# Reading a nanobody interface on a DUF721 protein

The surface this nanobody covers has two parts: a helix face where a methionine sits among charged and polar side chains, and a neighbouring patch, mostly loops, that offers hydrophobic side chains and exposed backbone. The target is a DUF721 domain-containing protein from Candidatus Yanofskybacteria, possibly just one domain of it.

Target sequence: MFKNTTGFFLRKRKSIEDELSMKLKIDEVFARFVKEEVLKKTDLDYHLSYTINKGIIKIELDNKLIAQEIALKIRILENELRNEGIIFRKLLI

Starting nanobody: QVQLQESGGGLVQAGGSLRLSCAKSGRTFSSNSMGWFRQAPGKEREFVAAISWSGDYTNYADSVKGRFTILRDKGMNTAYLQMNSLEPEDTAVYYCAAIRLLSEYLMYVDFWGQGTQVTVSS

Predicted structure:
Amino acid sequence: MFKNTTGFFLRKRKSIEDELSMKLKIDEVFARFVKEEVLKKTDLDYHLSYTINKGIIKIELDNKLIAQEIALKIRILENELRNEGIIFRKLLI
Amino acid sequence: QVQLQESGGGLVQAGGSLRLSCAKSGRTFSSNSMGWFRQAPGKEREFVAAISWSGDYTNYADSVKGRFTILRDKGMNTAYLQMNSLEPEDTAVYYCAAIRLLSEYLMYVDFWGQGTQVTVSS
Repeated sequence: MFKNTTGFFLRKRKSIEDELSMKLKIDEVFARFVKEEVLKKTDLDYHLSYTINKGIIKIELDNKLIAQEIALKIRILENELRNEGIIFRKLLI
Repeated sequence: QVQLQESGGGLVQAGGSLRLSCAKSGRTFSSNSMGWFRQAPGKEREFVAAISWSGDYTNYADSVKGRFTILRDKGMNTAYLQMNSLEPEDTAVYYCAAIRLLSEYLMYVDFWGQGTQVTVSS
């Protein structure tokens, strides 16, 4: 227990820091994509959240029109995530 | 700031072996996990192998399991990809990457290498 307790704590902290760093980048990509590919010059309120489970990123949106536009352009969004260095299995909405 | 340089690529006959090396220059990030990716012409870049920053965990794409081995030299901050039993389908530009390895299905690439060509002739 004592020998592995320090190693466990250090690995846990690194895992949390790495997860937060990745989530910040995903947030940035999603915000940029919605602004540039969906809203463009319109000014609509929306709330976007997502979950990640076993490499599957699932988007949840409170605005159906925005969700439909994202679904039509899902491959573009996937490519933007990959270009930013995010490697995942699948993106769902 | 951080730069990754691959070496060891080239032309090899099917069934042959190559060993790729990836040297990190600039600021040293001994806590980075390392990965190898490849991109064949006209295809998307795909994951090949990853090794955790501690060396305790490795993961491989199904297409290379049993043939490829990822290694790292902690003292040199260098990653290697030993490629055995090469097939023509392994032909690609191979990229080294400094990564954050979250699970076998999820990772984030901090820095990409320049790439090295591997060509496997039949």

At the start, CDR3 supplies most of the interface. Binder R100 and L102 lie on the helix around target D18, binder Y105 through V109 reach the loop spanning target G85 to R89, and CDR1 and CDR2 meet target K14.

Every structure and effect on binding here is a computational prediction, not a measurement. Each trial makes substitutions in the best binder so far, which I call the reference.

## Trial 1: L102→R and Y108→Q

Following L102→R and Y108→Q, both in CDR3, the binder is predicted to bind far more weakly. In the reference, L102 rests against target D18, E19 and M22, and Y108 against target K25, G85 and I86. The variant has no reliable pose. Arginine might look suited to those acidic neighbours, but losing hydrophobic surface at both positions probably costs more than charge can repay.

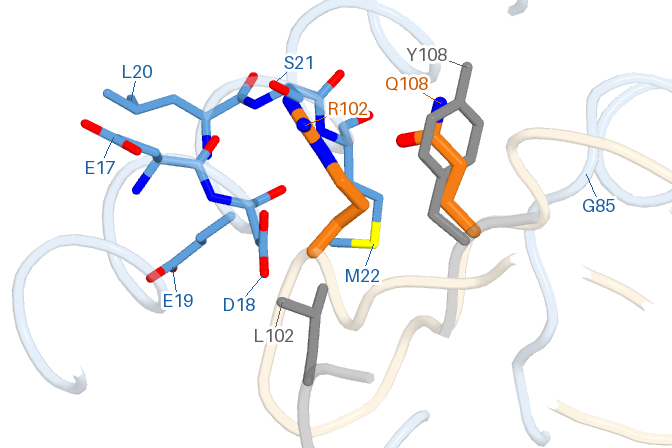
L102→R and Y108→Q, with old side chains in gray, new ones in orange, and target residues including D18, E19, M22 and G85 in blue. Throughout, dashed lines are the polar contacts of just the one model drawn; the discussion ignores those that don't recur across predictions.

## Trial 2: Y105→Q and L106→V

Predicted binding after Y105→Q and L106→V is far worse than that of the reference. Binder Y105 lies against target K54 and R89, while L106 reaches the hydrophobic group of target M22, I52 and F88. Both replacements offer less surface for packing, which may be why the variant cannot be placed with confidence.

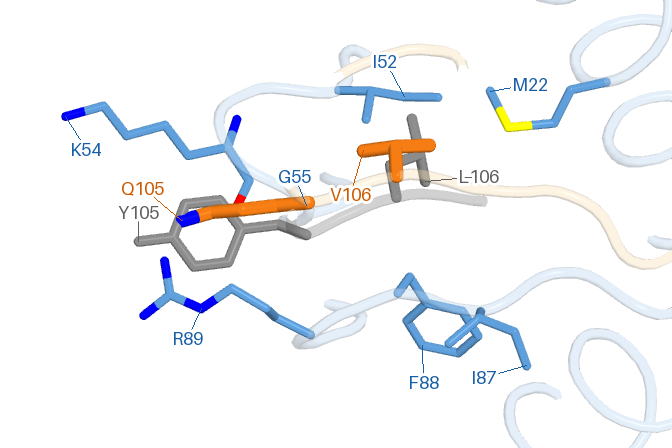
Y105→Q and L106→V beside target M22, I52, K54, F88 and R89.

## Trial 3: S31→L and L106→M

Think of S31→L with L106→M as a predicted downgrade. S31, in CDR1, has a backbone hydrogen bond with target K14, and the variant's pose is too uncertain to tell whether it survives. Leucine could disturb that loop, or flexible methionine could fill the space at 106 less snugly. The pair leaves both possibilities open.

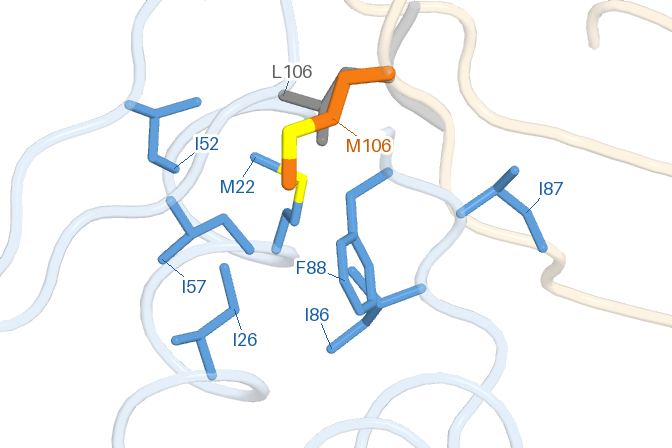
L106→M among target M22, I26, I52 and F88.

## Trial 4: L106→V

The L106→V variant is predicted to engage the target far less strongly than the reference does. This isolates half of trial 2 and shows that it is enough to do the damage in this background. Valine is a carbon shorter and plausibly falls short of target I52 and F88, though there is no dependable pose to check.

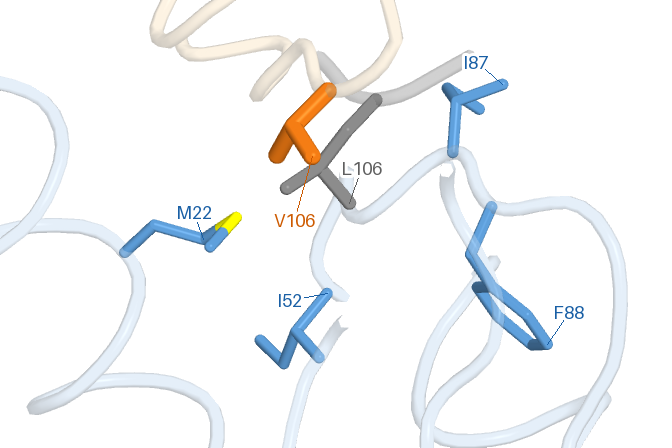
L106→V with target M22, I52, I87 and F88.

## Trial 5: R100→M and L106→D

With R100→M and L106→D in place, modelled engagement is far worse, and the binder's placement becomes uncertain. Binder R100 leans on target D18 and hydrogen bonds to target S21, polar chemistry that methionine cannot reproduce. Aspartate at 106 meanwhile brings a charge to a hydrophobic patch, where shedding its water would be expensive. Either could explain the loss.

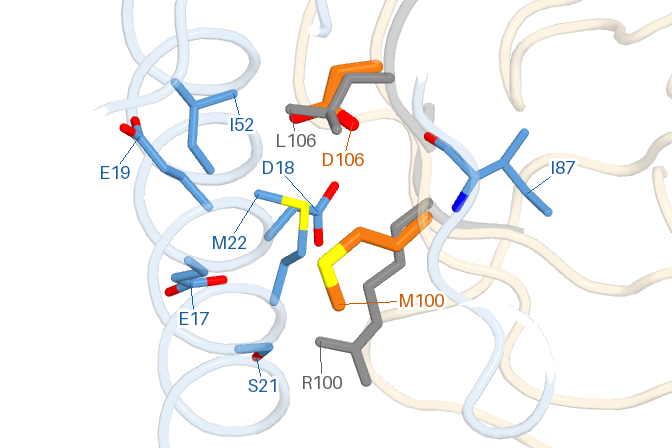
R100→M and L106→D near target D18, S21, M22 and I52.

## Trial 6: L102→V

Following L102→V, the binder is expected to bind more weakly. Leucine spans target D18, E19 and M22, whereas valine's contacts cannot be assigned reliably. Both are hydrophobic, so the likely problem is valine's shorter reach.

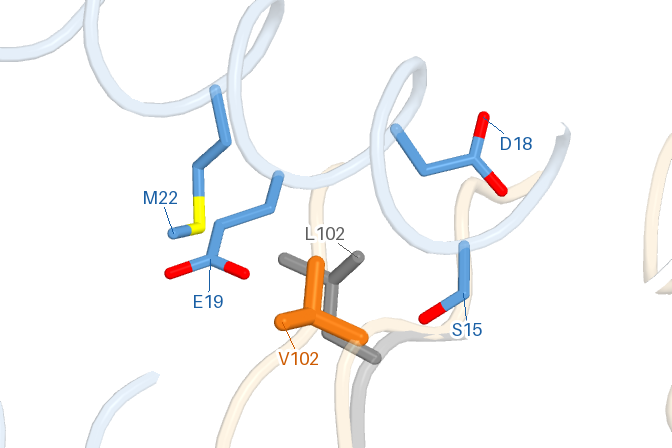
L102→V facing target S15, D18, E19 and M22.

## Trial 7: R100→T, L106→T, Y108→K and V109→I

Computed binding after R100→T, L106→T, Y108→K and V109→I is far worse than the reference's. Together they remove the arginine beside target D18, make two packing positions more polar, and enlarge V109, whose backbone hydrogen bonds to that of target G85. No convincing pose emerges, and no single substitution can be blamed. The starting design is still the reference.

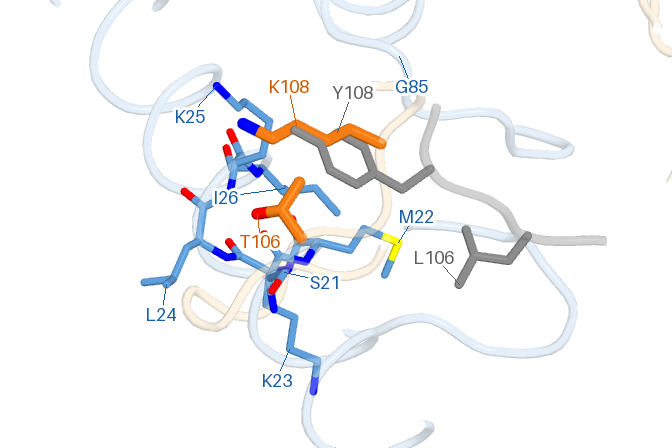
L106→T and Y108→K with target S21, M22, K25 and G85.

## Trial 8: L102→I

Think of L102→I as an upgrade to predicted binding, and the new reference. Isoleucine touches target D18, E19 and M22 just as leucine does, and further along CDR3, binder V109 gains contact with target I87. With the local partners unchanged, my inference is that shape matters. Isoleucine branches next to the backbone, as valine does, but keeps leucine's size, so it may steady the loop without giving up reach.

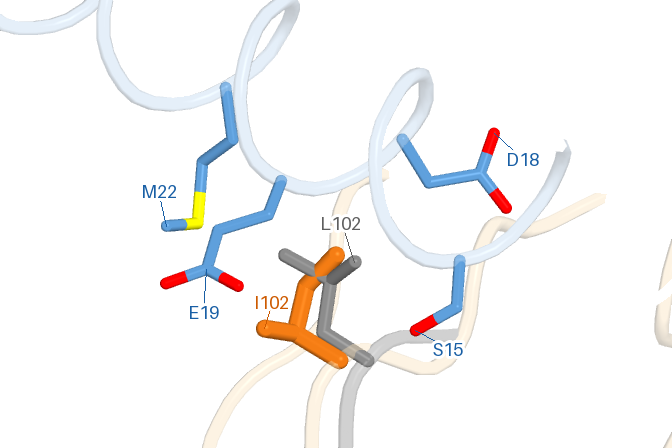
L102→I facing target S15, D18, E19 and M22.

## Trial 9: V109→L

The V109→L variant is modelled as engaging far less strongly than the reference, with no settled pose. Binder V109 pairs its backbone with target G85 and nestles against target G85 and I87. Leucine has the same backbone groups, but its larger, differently branched side chain may keep them from lining up.

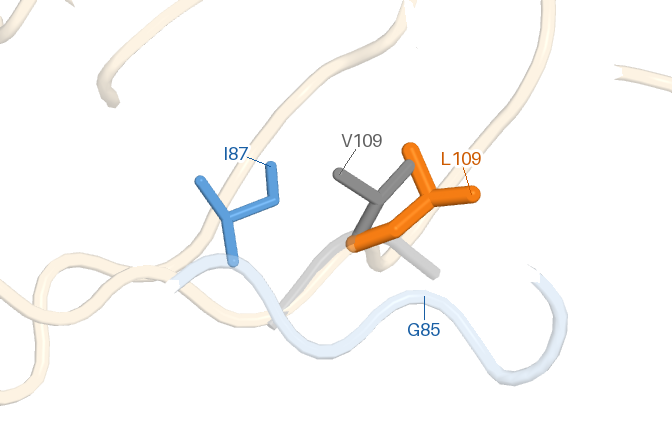
V109→L next to target G85 and I87.

## Trial 10: T28→P, W53→R, Y105→W and L106→V

With T28→P, W53→R, Y105→W and L106→V in place, the target is predicted to be engaged better, and all four carry forward. Binder position 28, in CDR1, has no lasting target contact either way. In CDR2, R53 only grazes target K14, where tryptophan packs against it. Binder W105 keeps target K54 and R89 and adds G55, while V106 retains target M22 but loses I52 and F88.

Notice that L106→V, so costly in trial 4, is tolerated here. The broader ring at 105 may compensate, but the other substitutions or the inherited I102 could also be responsible.

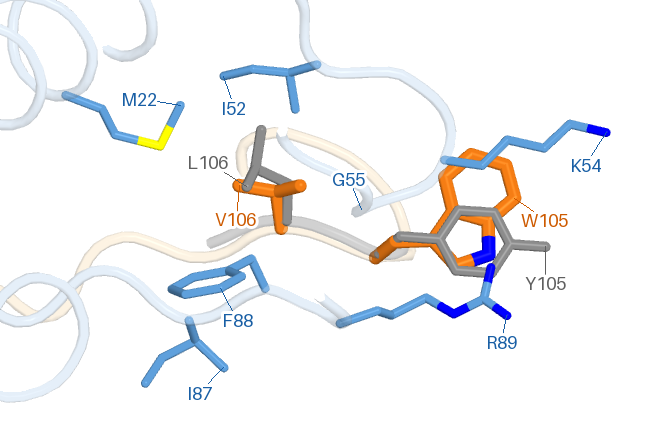
Y105→W and L106→V with target M22, I52, K54, G55, F88 and R89.

## Trial 11: F29→S and L101→I

Following F29→S in CDR1 and L101→I in CDR3, the binder is predicted to bind more strongly and becomes the reference. Neither position holds a steady contact with the target, before or after. However, binder S30 gains a backbone hydrogen bond to target K14. That suggests an indirect effect on loop shape, from either substitution or both.

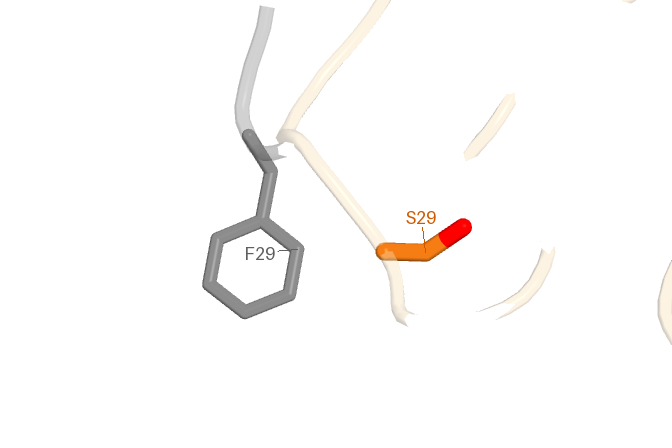
F29→S, with no target residue close enough to be drawn.

## Trial 12: S30→H and W105→I

Predicted binding after S30→H and W105→I is far worse than that of the reference, and the pose is unresolved. Histidine may upset the backbone bond to target K14. Isoleucine, for its part, lacks the flat ring that lies against target K54, G55 and R89, and aromatic faces generally suit long, positively charged side chains. The two effects cannot be separated here.

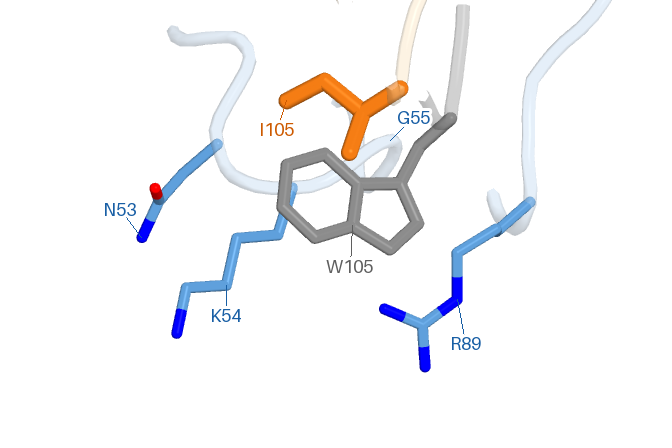
W105→I beside target N53, K54, G55 and R89.

## Trial 13: R100→T

Think of R100→T as a large predicted downgrade. In the current reference, R100 forms a salt bridge with target D18 as well as packing against it and hydrogen bonding to target S21. Threonine is short and uncharged, and the variant yields no trustworthy pose. Because this substitution stands alone, it points directly to the arginine's importance.

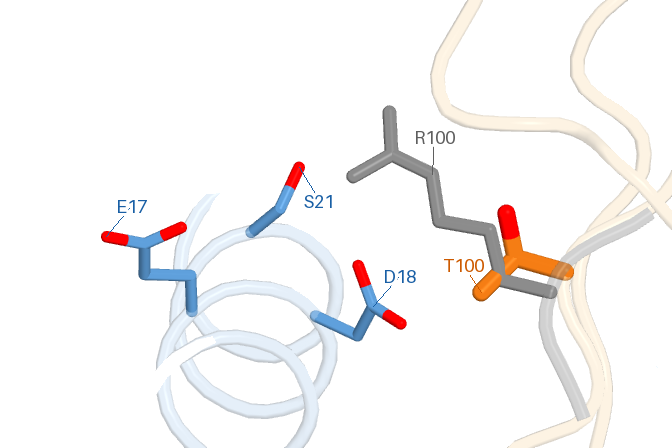
R100→T near target E17, D18 and S21.

## Trial 14: N32→S, R100→G, V106→T and M107→P

The variant with N32→S, R100→G, V106→T and M107→P is expected to engage far less strongly, and its contacts are uncertain. N32, in CDR1, only brushes target K14, but glycine removes the arginine side chain and threonine puts a hydroxyl by target M22. Binder M107 pairs its backbone with target I87, an arrangement that proline, rigid and lacking an amide hydrogen, could disrupt. Several causes are plausible.

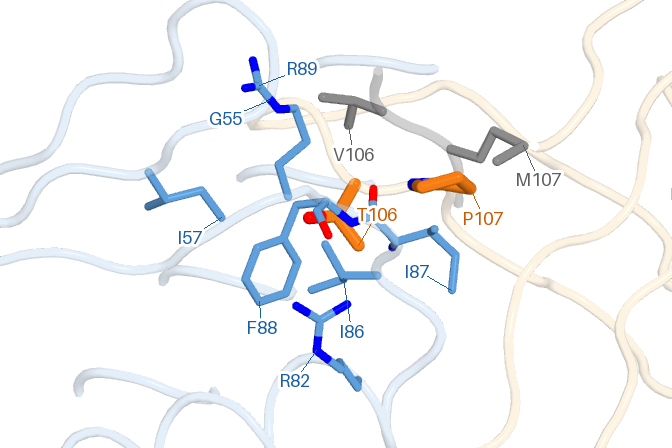
V106→T and M107→P near target I86, I87, F88 and R89.

## Trial 15: V106→F

With V106→F in place, computed engagement is far worse than the reference's. Valine touches only target M22, so a larger hydrophobe might seem a way to recover target I52 and F88. Instead the binder has no well-defined placement, perhaps because a rigid ring does not fit the available space.

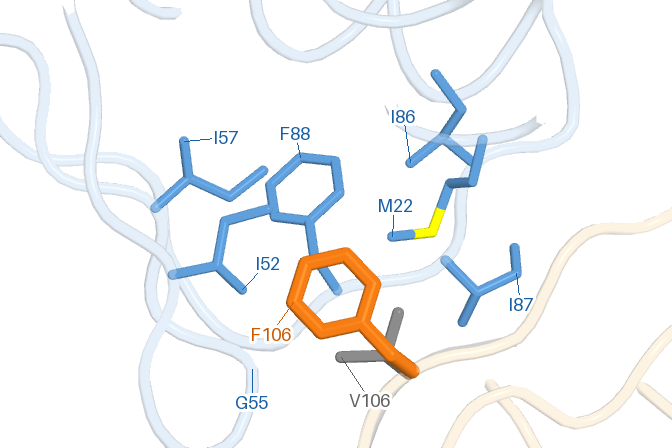
V106→F among target M22, I52, I57 and F88.

## Trial 16: V106→W

Following V106→W, the binder is predicted to bind far more weakly. Valine's compact contact with target M22 gives way to a still larger ring, again without a reliable pose. Taken with phenylalanine, this suggests that position 106 has a size limit.

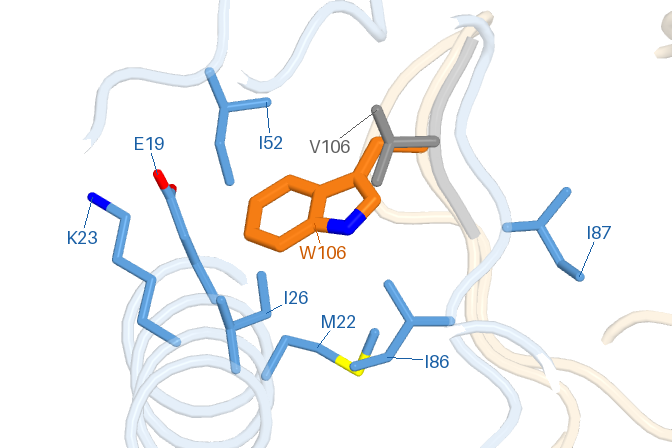
V106→W among target E19, M22, I26 and I52.

## Trial 17: I102→Y

Modelled binding after I102→Y is far worse than that of the reference. Isoleucine fits against target D18, E19 and M22, while tyrosine cannot be confidently positioned and probably crowds the helix. With valine also unfavourable, this position appears to accept a narrow range of sizes.

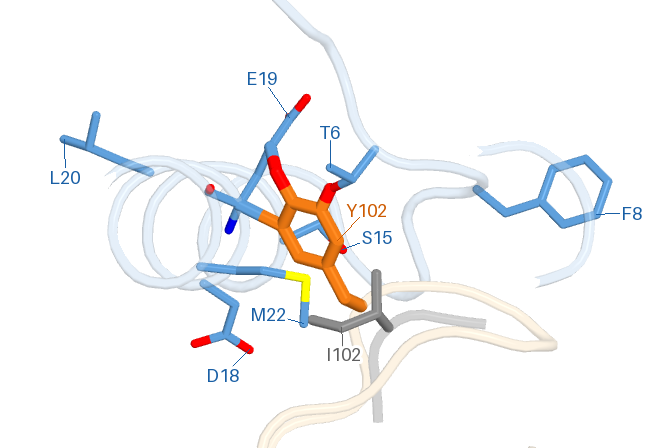
I102→Y with target S15, D18, E19 and M22.

## Trial 18: V109→S

Think of V109→S as a large downgrade to predicted binding. Serine lacks the methyl groups that valine presents near target G85 and I87, and no clear pose remains. Since leucine also fares badly, I suspect the site needs both valine's compact hydrophobic shape and its preference for an extended backbone.

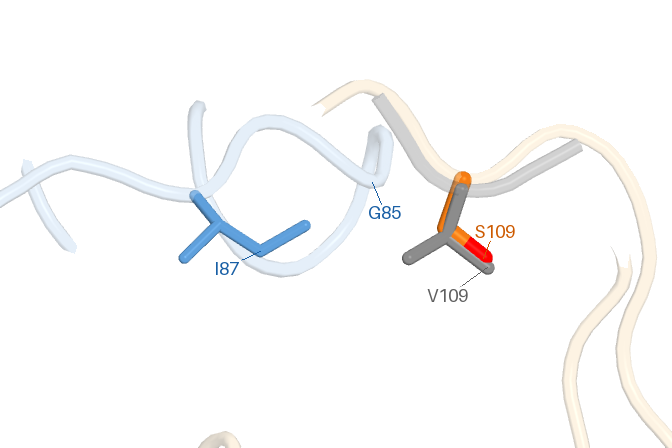
V109→S next to target G85 and I87.

## Trial 19: I99→M

The I99→M variant is predicted to engage the target more strongly than the reference does, and replaces it. Neither residue at this CDR3 position makes a persistent target contact, and binder Y108 actually loses its contact with target G85. The contacts do not explain this gain.

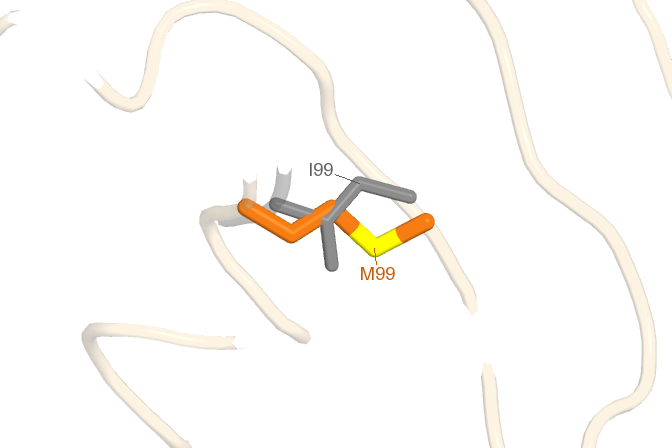
I99→M, with no target residue near enough to appear.

## The resulting design

The trial 19 variant is the best overall, with predicted binding far better than at the start and a confidently modelled interface. It carries T28→P, F29→S, W53→R, I99→M, L101→I, L102→I, Y105→W and L106→V.

Final sequence: QVQLQESGGGLVQAGGSLRLSCAKSGRPSSSNSMGWFRQAPGKEREFVAAISRSGDYTNYADSVKGRFTILRDKGMNTAYLQMNSLEPEDTAVYYCAAMRIISEWVMYVDFWGQGTQVTVSS

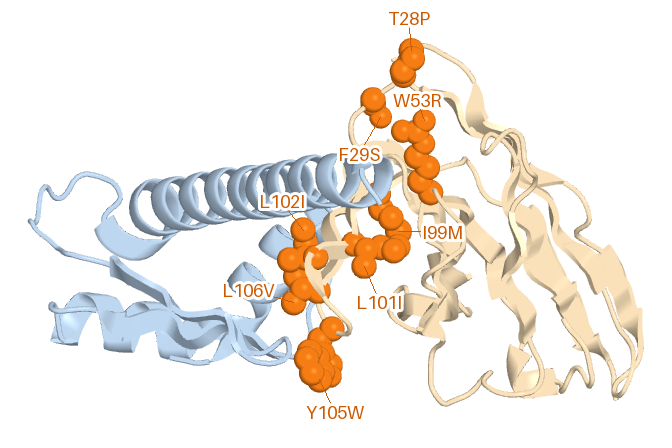
The whole final complex, with the target in pale blue, the binder in pale orange, and side chains that differ from the start as orange spheres.

## What this target wants from a binder

The predictions favor an interface carried by CDR3. On the helix, that means arginine at binder 100 for target D18 and S21, and a medium-sized aliphatic residue at 102, with isoleucine the best of those tried. Binder Y108 covers target S21, M22, K25 and I86, although it is never changed alone.

Along the loops, the favored binder pairs the backbones of M107 and V109 with target I87 and G85, and keeps valine at 109. An aromatic at 105 appears to suit target K54 and R89, on evidence from combined substitutions only. Position 106 favors a modest aliphatic side chain against target M22: leucine in the starting background, with valine tolerated in the later one. Around this core, binder S30 makes a backbone hydrogen bond to target K14, framework F37 touches target I87, and framework E44 forms a salt bridge with target R75.

The predictions argue against removing R100, putting aromatic rings at 102 or 106, shortening 102, or using leucine or serine at 109. Less directly, they also disfavor polar replacements at the packing positions and proline at 107. They reward preserving this core chemistry while adjusting side-chain shape and the nearby loop residues that make no steady contact with the target.